The target is an archaeal thymidine kinase.

Target sequence: MLVVIVGPMFAGKTTELIRRVERYVIAGRRAIVFKPSLDVRYDASKVAAHNGLKFDAFVIPPDKDGVEIIRKMGAEYDVVAVDEIQFFPVDLADALNQLANGRIVIAAGLNLDFRGEPFETTARAMAFADRVISLSAVCKLCGKPATRTQRLINGVPAPRHSPRILIGGNESYEARCRRHYVIPP

Starting antibody Fv, numbered sequentially along each chain: VH: QVQLVQSGAEVKKPGASVKVSCKASGYTFTEYALHWVRQAPGQGLEWMGYIYPIVDFASYHQNFKDRVTMTRDTSISTAYMELSRLRSDDTAVYYCARDLFEYPGRAALDIWGQGTTVTVSS VL: DIVMSQSPSSLSASVGDRVTITCKSSQSLINEYDGKNKLAWYQQKPGKSPKLLIYWADTLESGVPDRFSGSGSGTDFTLTISSLQPEDFATYYCQQWYDGITFGQGTKLEIK

A model of the two together, with the target as the first chain:
Amino acid sequence: MLVVIVGPMFAGKTTELIRRVERYVIAGRRAIVFKPSLDVRYDASKVAAHNGLKFDAFVIPPDKDGVEIIRKMGAEYDVVAVDEIQFFPVDLADALNQLANGRIVIAAGLNLDFRGEPFETTARAMAFADRVISLSAVCKLCGKPATRTQRLINGVPAPRHSPRILIGGNESYEARCRRHYVIPP
Amino acid sequence: QVQLVQSGAEVKKPGASVKVSCKASGYTFTEYALHWVRQAPGQGLEWMGYIYPIVDFASYHQNFKDRVTMTRDTSISTAYMELSRLRSDDTAVYYCARDLFEYPGRAALDIWGQGTTVTVSS
Amino acid sequence: DIVMSQSPSSLSASVGDRVTITCKSSQSLINEYDGKNKLAWYQQKPGKSPKLLIYWADTLESGVPDRFSGSGSGTDFTLTISSLQPEDFATYYCQQWYDGITFGQGTKLEIK
Repeated sequence: MLVVIVGPMFAGKTTELIRRVERYVIAGRRAIVFKPSLDVRYDASKVAAHNGLKFDAFVIPPDKDGVEIIRKMGAEYDVVAVDEIQFFPVDLADALNQLANGRIVIAAGLNLDFRGEPFETTARAMAFADRVISLSAVCKLCGKPATRTQRLINGVPAPRHSPRILIGGNESYEARCRRHYVIPP
Repeated sequence: QVQLVQSGAEVKKPGASVKVSCKASGYTFTEYALHWVRQAPGQGLEWMGYIYPIVDFASYHQNFKDRVTMTRDTSISTAYMELSRLRSDDTAVYYCARDLFEYPGRAALDIWGQGTTVTVSS
Repeated sequence: DIVMSQSPSSLSASVGDRVTITCKSSQSLINEYDGKNKLAWYQQKPGKSPKLLIYWADTLESGVPDRFSGSGSGTDFTLTISSLQPEDFATYYCQQWYDGITFGQGTKLEIK
């Protein structure tokens, strides 16, 4: 079974993923959680503890090698979870689909970038999913459900053509609804 | 003290194979990728691939993919690199080196073995 | 493979000189999710293993003298030795790990 959790930044996708993994661990299932190697400050122990429960957790490269590690290690577990799937190549979606033929597979990731364009890996995983869970955040401007990630540069909406990483570090992110989400040309 | 100790120098004929060992001490062997890098006489550094010991996973540079095998024995904290179908241009010093970070993949290399000289001569 | 081009291929300098070695990559080495440049610098003395000097383009490895510094971002990187010492005679390599691992060709530093 493949479950894919999607939504903007600040929607609680990682919390929902861990919550679901923990329920299977309580039920006696052996679980593993994969995260991309983007948080170099995360001193990941072999075991991530949440509510006193323990399961295996690994930080892996978000590349072809990382996808193959997920295939190989994931095959040894009843429950396989992958967080931040948007950072992996699209091959990850196929790996998740294959693992789900005999396992419980839970994936979480951003469905849209700050321009409102789909991440390929997340979109393909959603197409294979038996269940898609779409989380929302709280719109910064009105408090209604937010489904968009707004980038700001010096407090002003970032233009569509702005680079992914800004020199100077003046960027920030917040959640917005469709009404208050702005992408200037 | 974190240390990588390699096997001794080897002399081989063209067409043979060589297997170099790298024994780790002073850290948890299974938590770091181990890389193999070679250096031909008077030349620069050439990355060959890595192994991540906890899952027995190896990834090779395209130039070596058909001739190299990287393995490990976690019970003795030792990695191995085997290069087959040796040629005279495989004459080099072969280094093992530890990845800087505690995960599978590629990064900077913070601890290096002493090197193993492999000479391939007809 | 990401091509790493070092300049110059060799240089001679006197003790006390400020030395600059450059490294250019064929594409940006900035990881867009952590903002870090996936670049390192190594020193190798004749007959010895390489020694890590700098990672993330500008972070000094523990035990490395503070006369060594790294700068640059994206595709253009610089290693600087602020006051050259006799023990700095070596070959210097840059290395990327943004996609796979590749090394620059090396820069041989000779002391006059």

All structures and binding outcomes here are computed predictions, not measurements.

## Step 1

Problem: Heavy-chain Val55 contacts target Lys72 and Met73, heavy-chain Tyr103 meets target Ser37 and Val59, and light-chain Glu32 touches target Ile165 and salt-bridges Arg164. Do heavy-chain V55I and Y103G with light-chain E32I bring stronger binding than the starting reference?

Solution: No, predicted binding weakens. No reliable pose emerges, leaving the responsible change unclear.

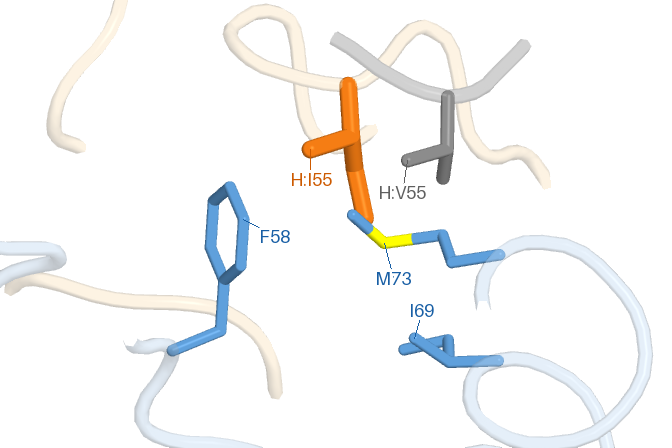
Heavy-chain V55I (old side chain gray, new orange) with target Phe58, Ile69 and Met73 (blue). Each close-up shows one of several predicted models, with close polar atoms joined by dashes; a bond that most other predictions lack is treated as absent in the text.

## Step 2

Problem: Would heavy-chain Y103A, removing the ring that rests against target Ser37 and Val59, strengthen the binder's grip?

Solution: No, modelled binding stays roughly where it was, and the reference stands. Alanine only grazes target Ser37, Leu38 and Val59, suggesting that the ring adds little in this pose.

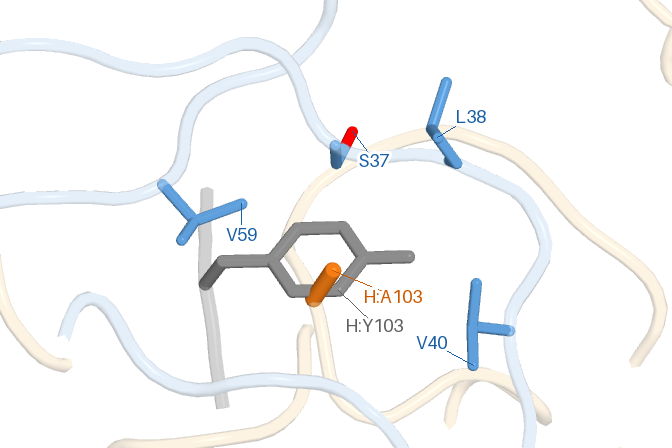
Heavy-chain Y103A with target Ser37, Leu38 and Val59.

## Step 3

Problem: Heavy-chain Val55 contacts target Lys72 and Met73, heavy-chain Phe57 covers target Asp65, Glu68 and Ile69, and light-chain Tyr33 meets target Leu38 and Phe87. Imagine heavy-chain V55F and F57K with light-chain Y33M. How would affinity compare?

Solution: Predicted affinity is far lower than the reference's. The pose is uncertain, but losing two aromatic packing surfaces may contribute.

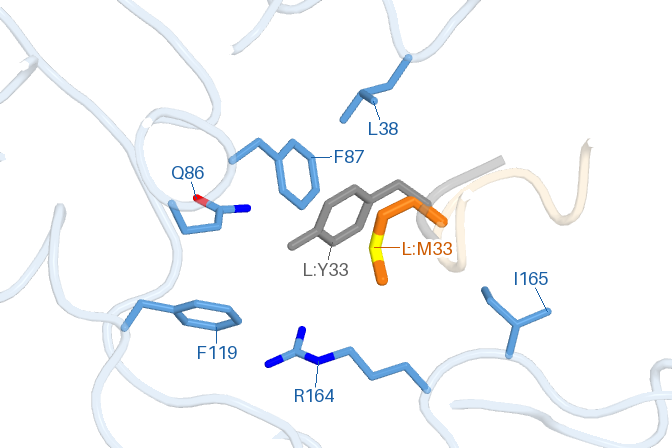
Light-chain Y33M, overlaid on the reference pose, with target Leu38 and Phe87.

## Step 4

Problem: Light-chain Ile30 has no stable target contact, while its neighbor Glu32 touches target Arg164 and Ile165. How would binding shift with light-chain I30V and E32I?

Solution: It is expected to weaken. The variant cannot be placed reliably. As in step 1, losing the salt bridge to target Arg164 may matter, though neither step isolates E32I.

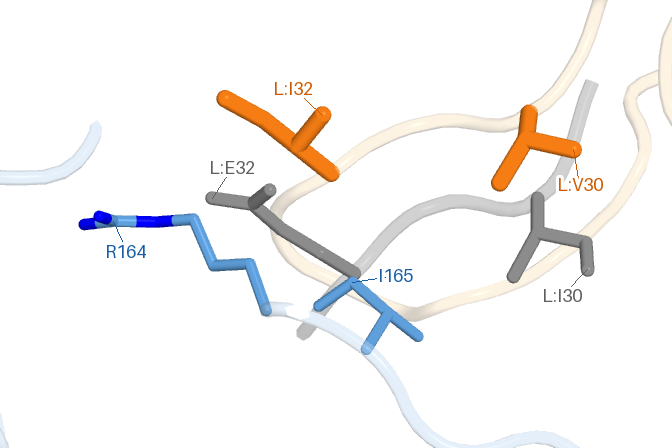
Light-chain I30V and E32I with target Arg164 and Ile165.

## Step 5

Problem: Heavy-chain Pro104 nestles against target Ile60, Pro61 and Ile69. Does P104D bring stronger binding than the reference?

Solution: No, computed binding weakens sharply. No dependable pose results; a carboxylate probably pays heavily for shedding water beside this nonpolar patch.

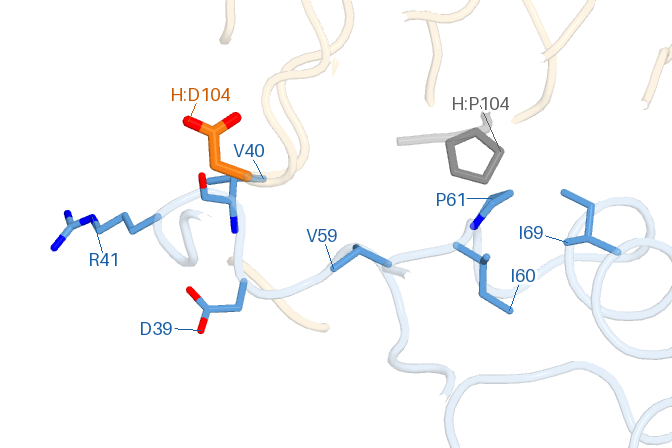
Heavy-chain P104D, overlaid on the reference pose, with target Ile60, Pro61 and Ile69.

## Step 6

Problem: Heavy-chain Ser59 hydrogen-bonds to target Asp65, heavy-chain Pro104 occupies the nonpolar patch, and light-chain Asp34 brushes target Leu38. Would heavy-chain S59F and P104M with light-chain D34N strengthen the grip?

Solution: No, the predicted grip weakens. The new contacts are unresolved. Trading a small hydrogen-bonding serine for a bulky ring is one possible cause.

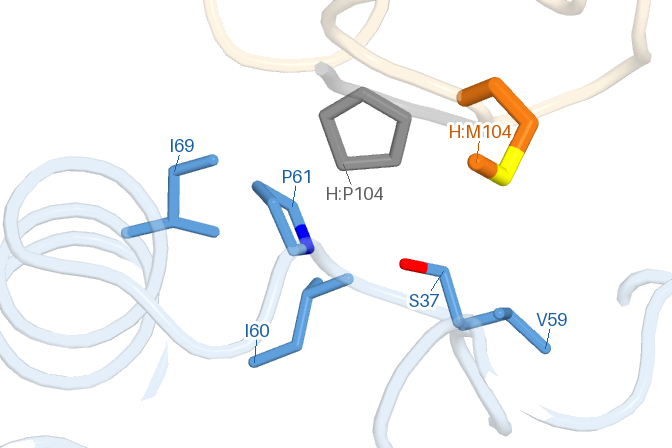
Heavy-chain P104M, overlaid on the reference pose, with target Ile60, Pro61 and Ile69.

## Step 7

Problem: Imagine heavy-chain P104L at that same patch, light-chain D34N beside target Leu38, and light-chain G100Y, where glycine makes no lasting contact. How would affinity compare?

Solution: Predicted affinity is higher, and this becomes the reference. In a shifted pose, heavy-chain Leu104 meets target Phe58 and Ile60, and light-chain Asn34 hydrogen-bonds to the target's Leu38 backbone. Light-chain Tyr100 lies against target Lys64 and Asp65, hydrogen-bonding to the latter. Heavy-chain Tyr52 gains target Ile69, while heavy-chain Tyr103 leaves target Ser37. Added packing and hydrogen bonds plausibly help, but no single change can be credited.

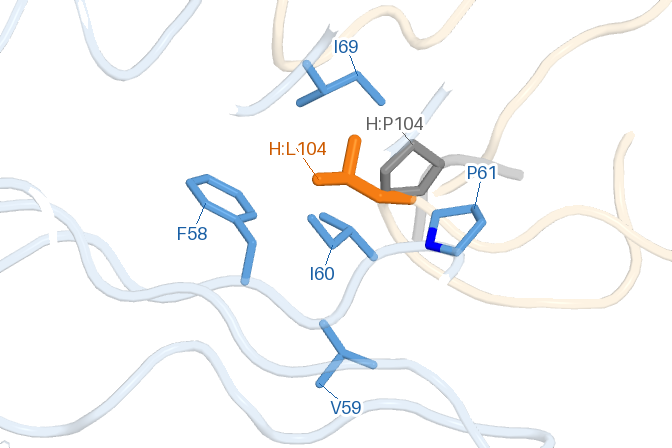
Heavy-chain P104L with target Phe58 and Ile60.

## Step 8

Problem: Heavy-chain Phe57 covers target Asp65, Glu68 and Ile69; heavy-chain Phe101 meets target Val40 and Arg41; light-chain Tyr33 touches target Leu38, Phe87 and Ile165. How would binding shift with heavy-chain F57W and F101R plus light-chain Y33W?

Solution: It is predicted to weaken. The binder moves: heavy-chain Trp57 meets target Glu68, Ile69 and Lys72, and light-chain Trp33 reaches target Phe119 and Arg164. However, heavy-chain Arg101 finds no steady partner, heavy-chain Leu104 loses its packing, and heavy-chain Asp56 loses its backbone hydrogen bond to target Lys72. These losses apparently outweigh the gains.

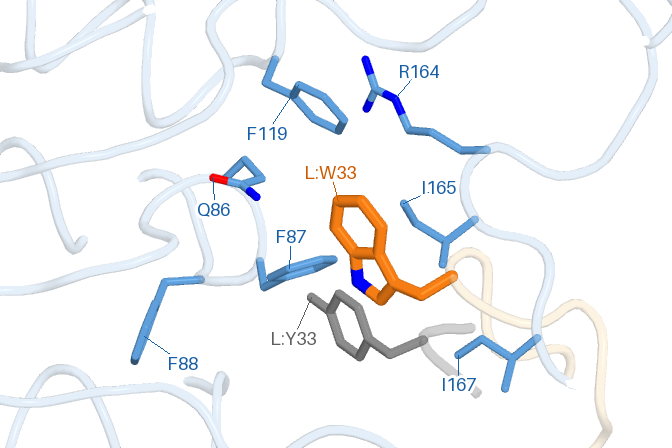
Light-chain Y33W with target Phe87, Phe119, Arg164 and Ile165.

## Step 9

Problem: Heavy-chain Ile54 and Val55 touch target Phe58 and Met73 respectively, and heavy-chain Arg106 salt-bridges target Asp63 and Asp65. Do heavy-chain I54L, V55P and R106Y bring stronger binding?

Solution: No, modelled binding weakens greatly. No trustworthy pose emerges. Tyrosine cannot preserve the salt bridges, and proline may distort its loop; either could contribute.

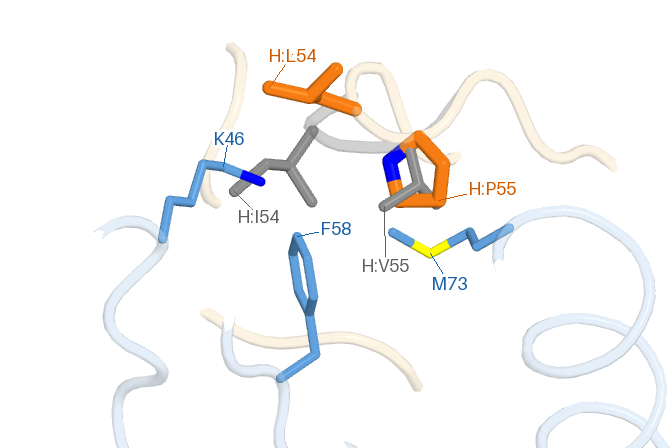
Heavy-chain I54L and V55P with target Phe58 and Met73.

## Step 10

Problem: Heavy-chain Tyr103 now rests on target Lys46 and Phe58, while heavy-chain Arg106 pairs with target Asp63 and Asp65. Would Y103W and R106K strengthen the grip?

Solution: No, the computed grip weakens. Lysine keeps both salt bridges, but tryptophan moves to target Ala44, and heavy-chain Phe101 loses target Val40. Altered packing or lysine's different bonding geometry could be responsible.

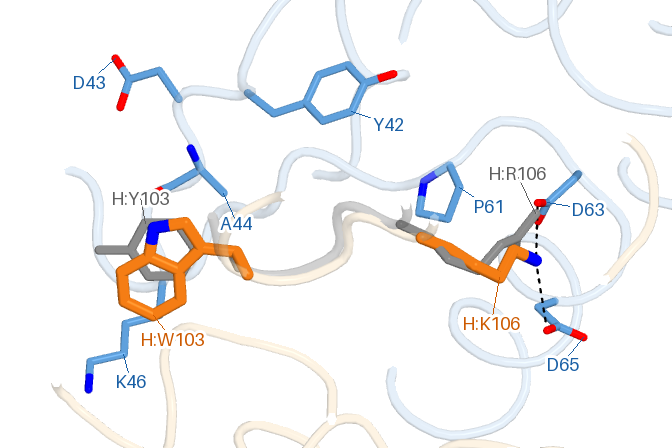
Heavy-chain Y103W and R106K with target Ala44, Lys46, Asp63 and Asp65.

## Step 11

Problem: Imagine only light-chain N31S, replacing an asparagine that skims target Leu38. How would affinity compare?

Solution: Expected affinity is higher, making this the reference. Serine touches and hydrogen-bonds to target Asp39. That aspartate also gains a salt bridge from light-chain Lys38 and a hydrogen bond to its backbone from light-chain Asn34, although heavy-chain Phe101 loses target Val40. The smaller polar side chain probably lets the loop settle around the aspartate.

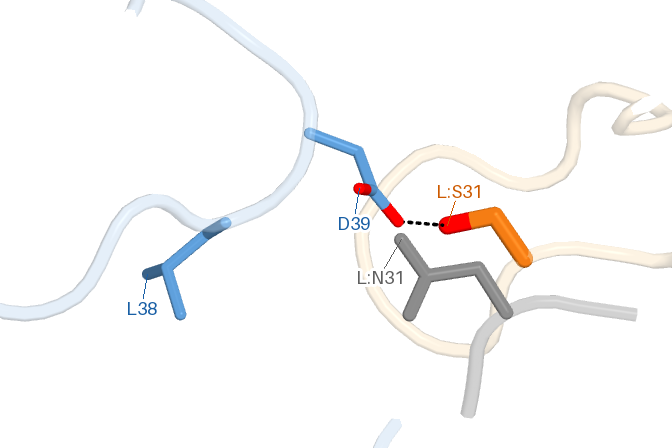
Light-chain N31S with target Leu38 and Asp39.

## Step 12

Problem: Light-chain Glu32 now contacts only target Ile165. How would binding shift with E32P?

Solution: It is predicted to hold about level, so the reference keeps glutamate. Proline preserves the contact, and with the earlier salt bridge already absent, the charge seems dispensable.

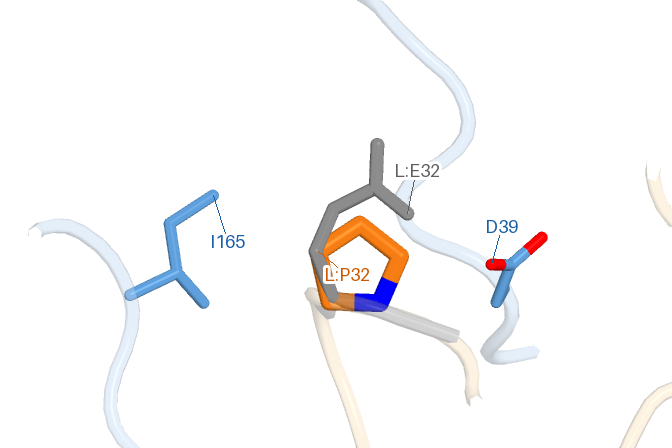
Light-chain E32P with target Asp39 and Ile165.

## Step 13

Problem: Heavy-chain Tyr52 leans on target Ile69, and heavy-chain Glu102 sits near the likewise negative target Asp43. Do Y52V and E102P bring stronger binding?

Solution: Yes, stronger binding is predicted, and both enter the reference. Heavy-chain Val52 scarcely reaches target Ile69, but heavy-chain Pro102 settles against target Ala44. Heavy-chain Ile54 and Val55 gain packing against target Met73 and Lys72 respectively. Relief of charge repulsion is a plausible reason, though neither change is tested alone.

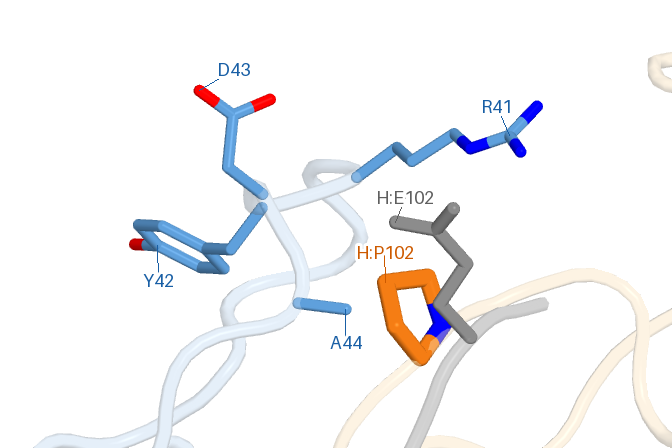
Heavy-chain E102P with target Asp43 and Ala44.

## Step 14

Problem: Heavy-chain Glu31 lacks a steady target partner, while light-chain Tyr33 touches target Leu38, Phe87 and Ile165. Would heavy-chain E31V with light-chain Y33L strengthen the grip?

Solution: No, the modelled grip weakens. Valine reaches target Ala44, while leucine keeps target Leu38 and Phe87 but trades Ile165 for Pro62. Tyrosine's broader ring may span this surface better, although the valine could also be responsible.

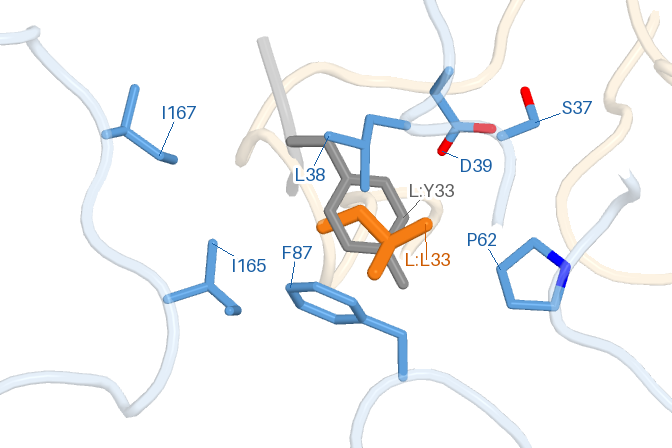
Light-chain Y33L with target Leu38, Pro62, Phe87 and Ile165.

## The resulting design

The best design comes from step 13 and is predicted to bind far better than the start. It carries heavy-chain Y52V, E102P and P104L with light-chain N31S, D34N and G100Y.

Final sequences: VH: QVQLVQSGAEVKKPGASVKVSCKASGYTFTEYALHWVRQAPGQGLEWMGYIVPIVDFASYHQNFKDRVTMTRDTSISTAYMELSRLRSDDTAVYYCARDLFPYLGRAALDIWGQGTTVTVSS VL: DIVMSQSPSSLSASVGDRVTITCKSSQSLISEYNGKNKLAWYQQKPGKSPKLLIYWADTLESGVPDRFSGSGSGTDFTLTISSLQPEDFATYYCQQWYDYITFGQGTKLEIK

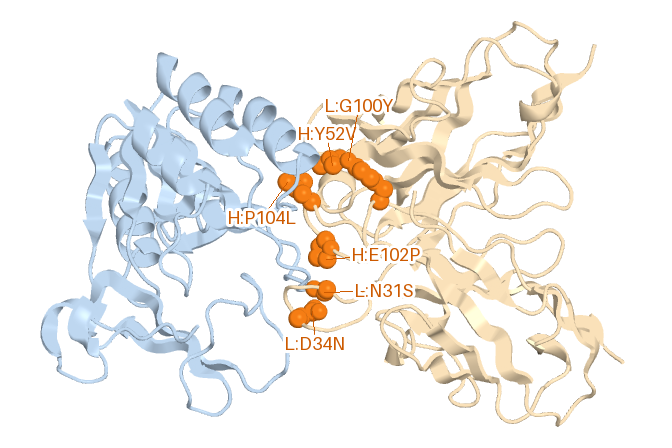
The final complex, with the target pale blue, the binder pale orange and changed side chains as orange spheres.

## What this target wants

The predictions favor positive and hydrogen-bonding partners for the target's aspartates. Heavy-chain Arg106 pairs with target Asp63 and Asp65, and heavy-chain Tyr50 and light-chain Tyr100 hydrogen-bond to the latter. Target Asp39 suits a small polar residue at light-chain 31, supported by light-chain Asn34, Lys38 and Trp56.

They also favor nonpolar packing: branched heavy-chain Ile54 and Val55 and aromatic heavy-chain Phe57 across target Phe58, Ile69 and Met73, and light-chain Tyr33 across target Leu38, Phe87 and Ile165. Heavy-chain Phe101, Pro102 and Tyr103 supply uncharged rings against target Arg41, Ala44 and Phe58.

The predictions disfavor aspartate at heavy-chain 104 and, less certainly, negative charge beside target Asp43. Every combination replacing heavy-chain Val55, Phe57 or Arg106, or light-chain Tyr33, lowers predicted binding, so these are prudent to keep, although none is tested alone.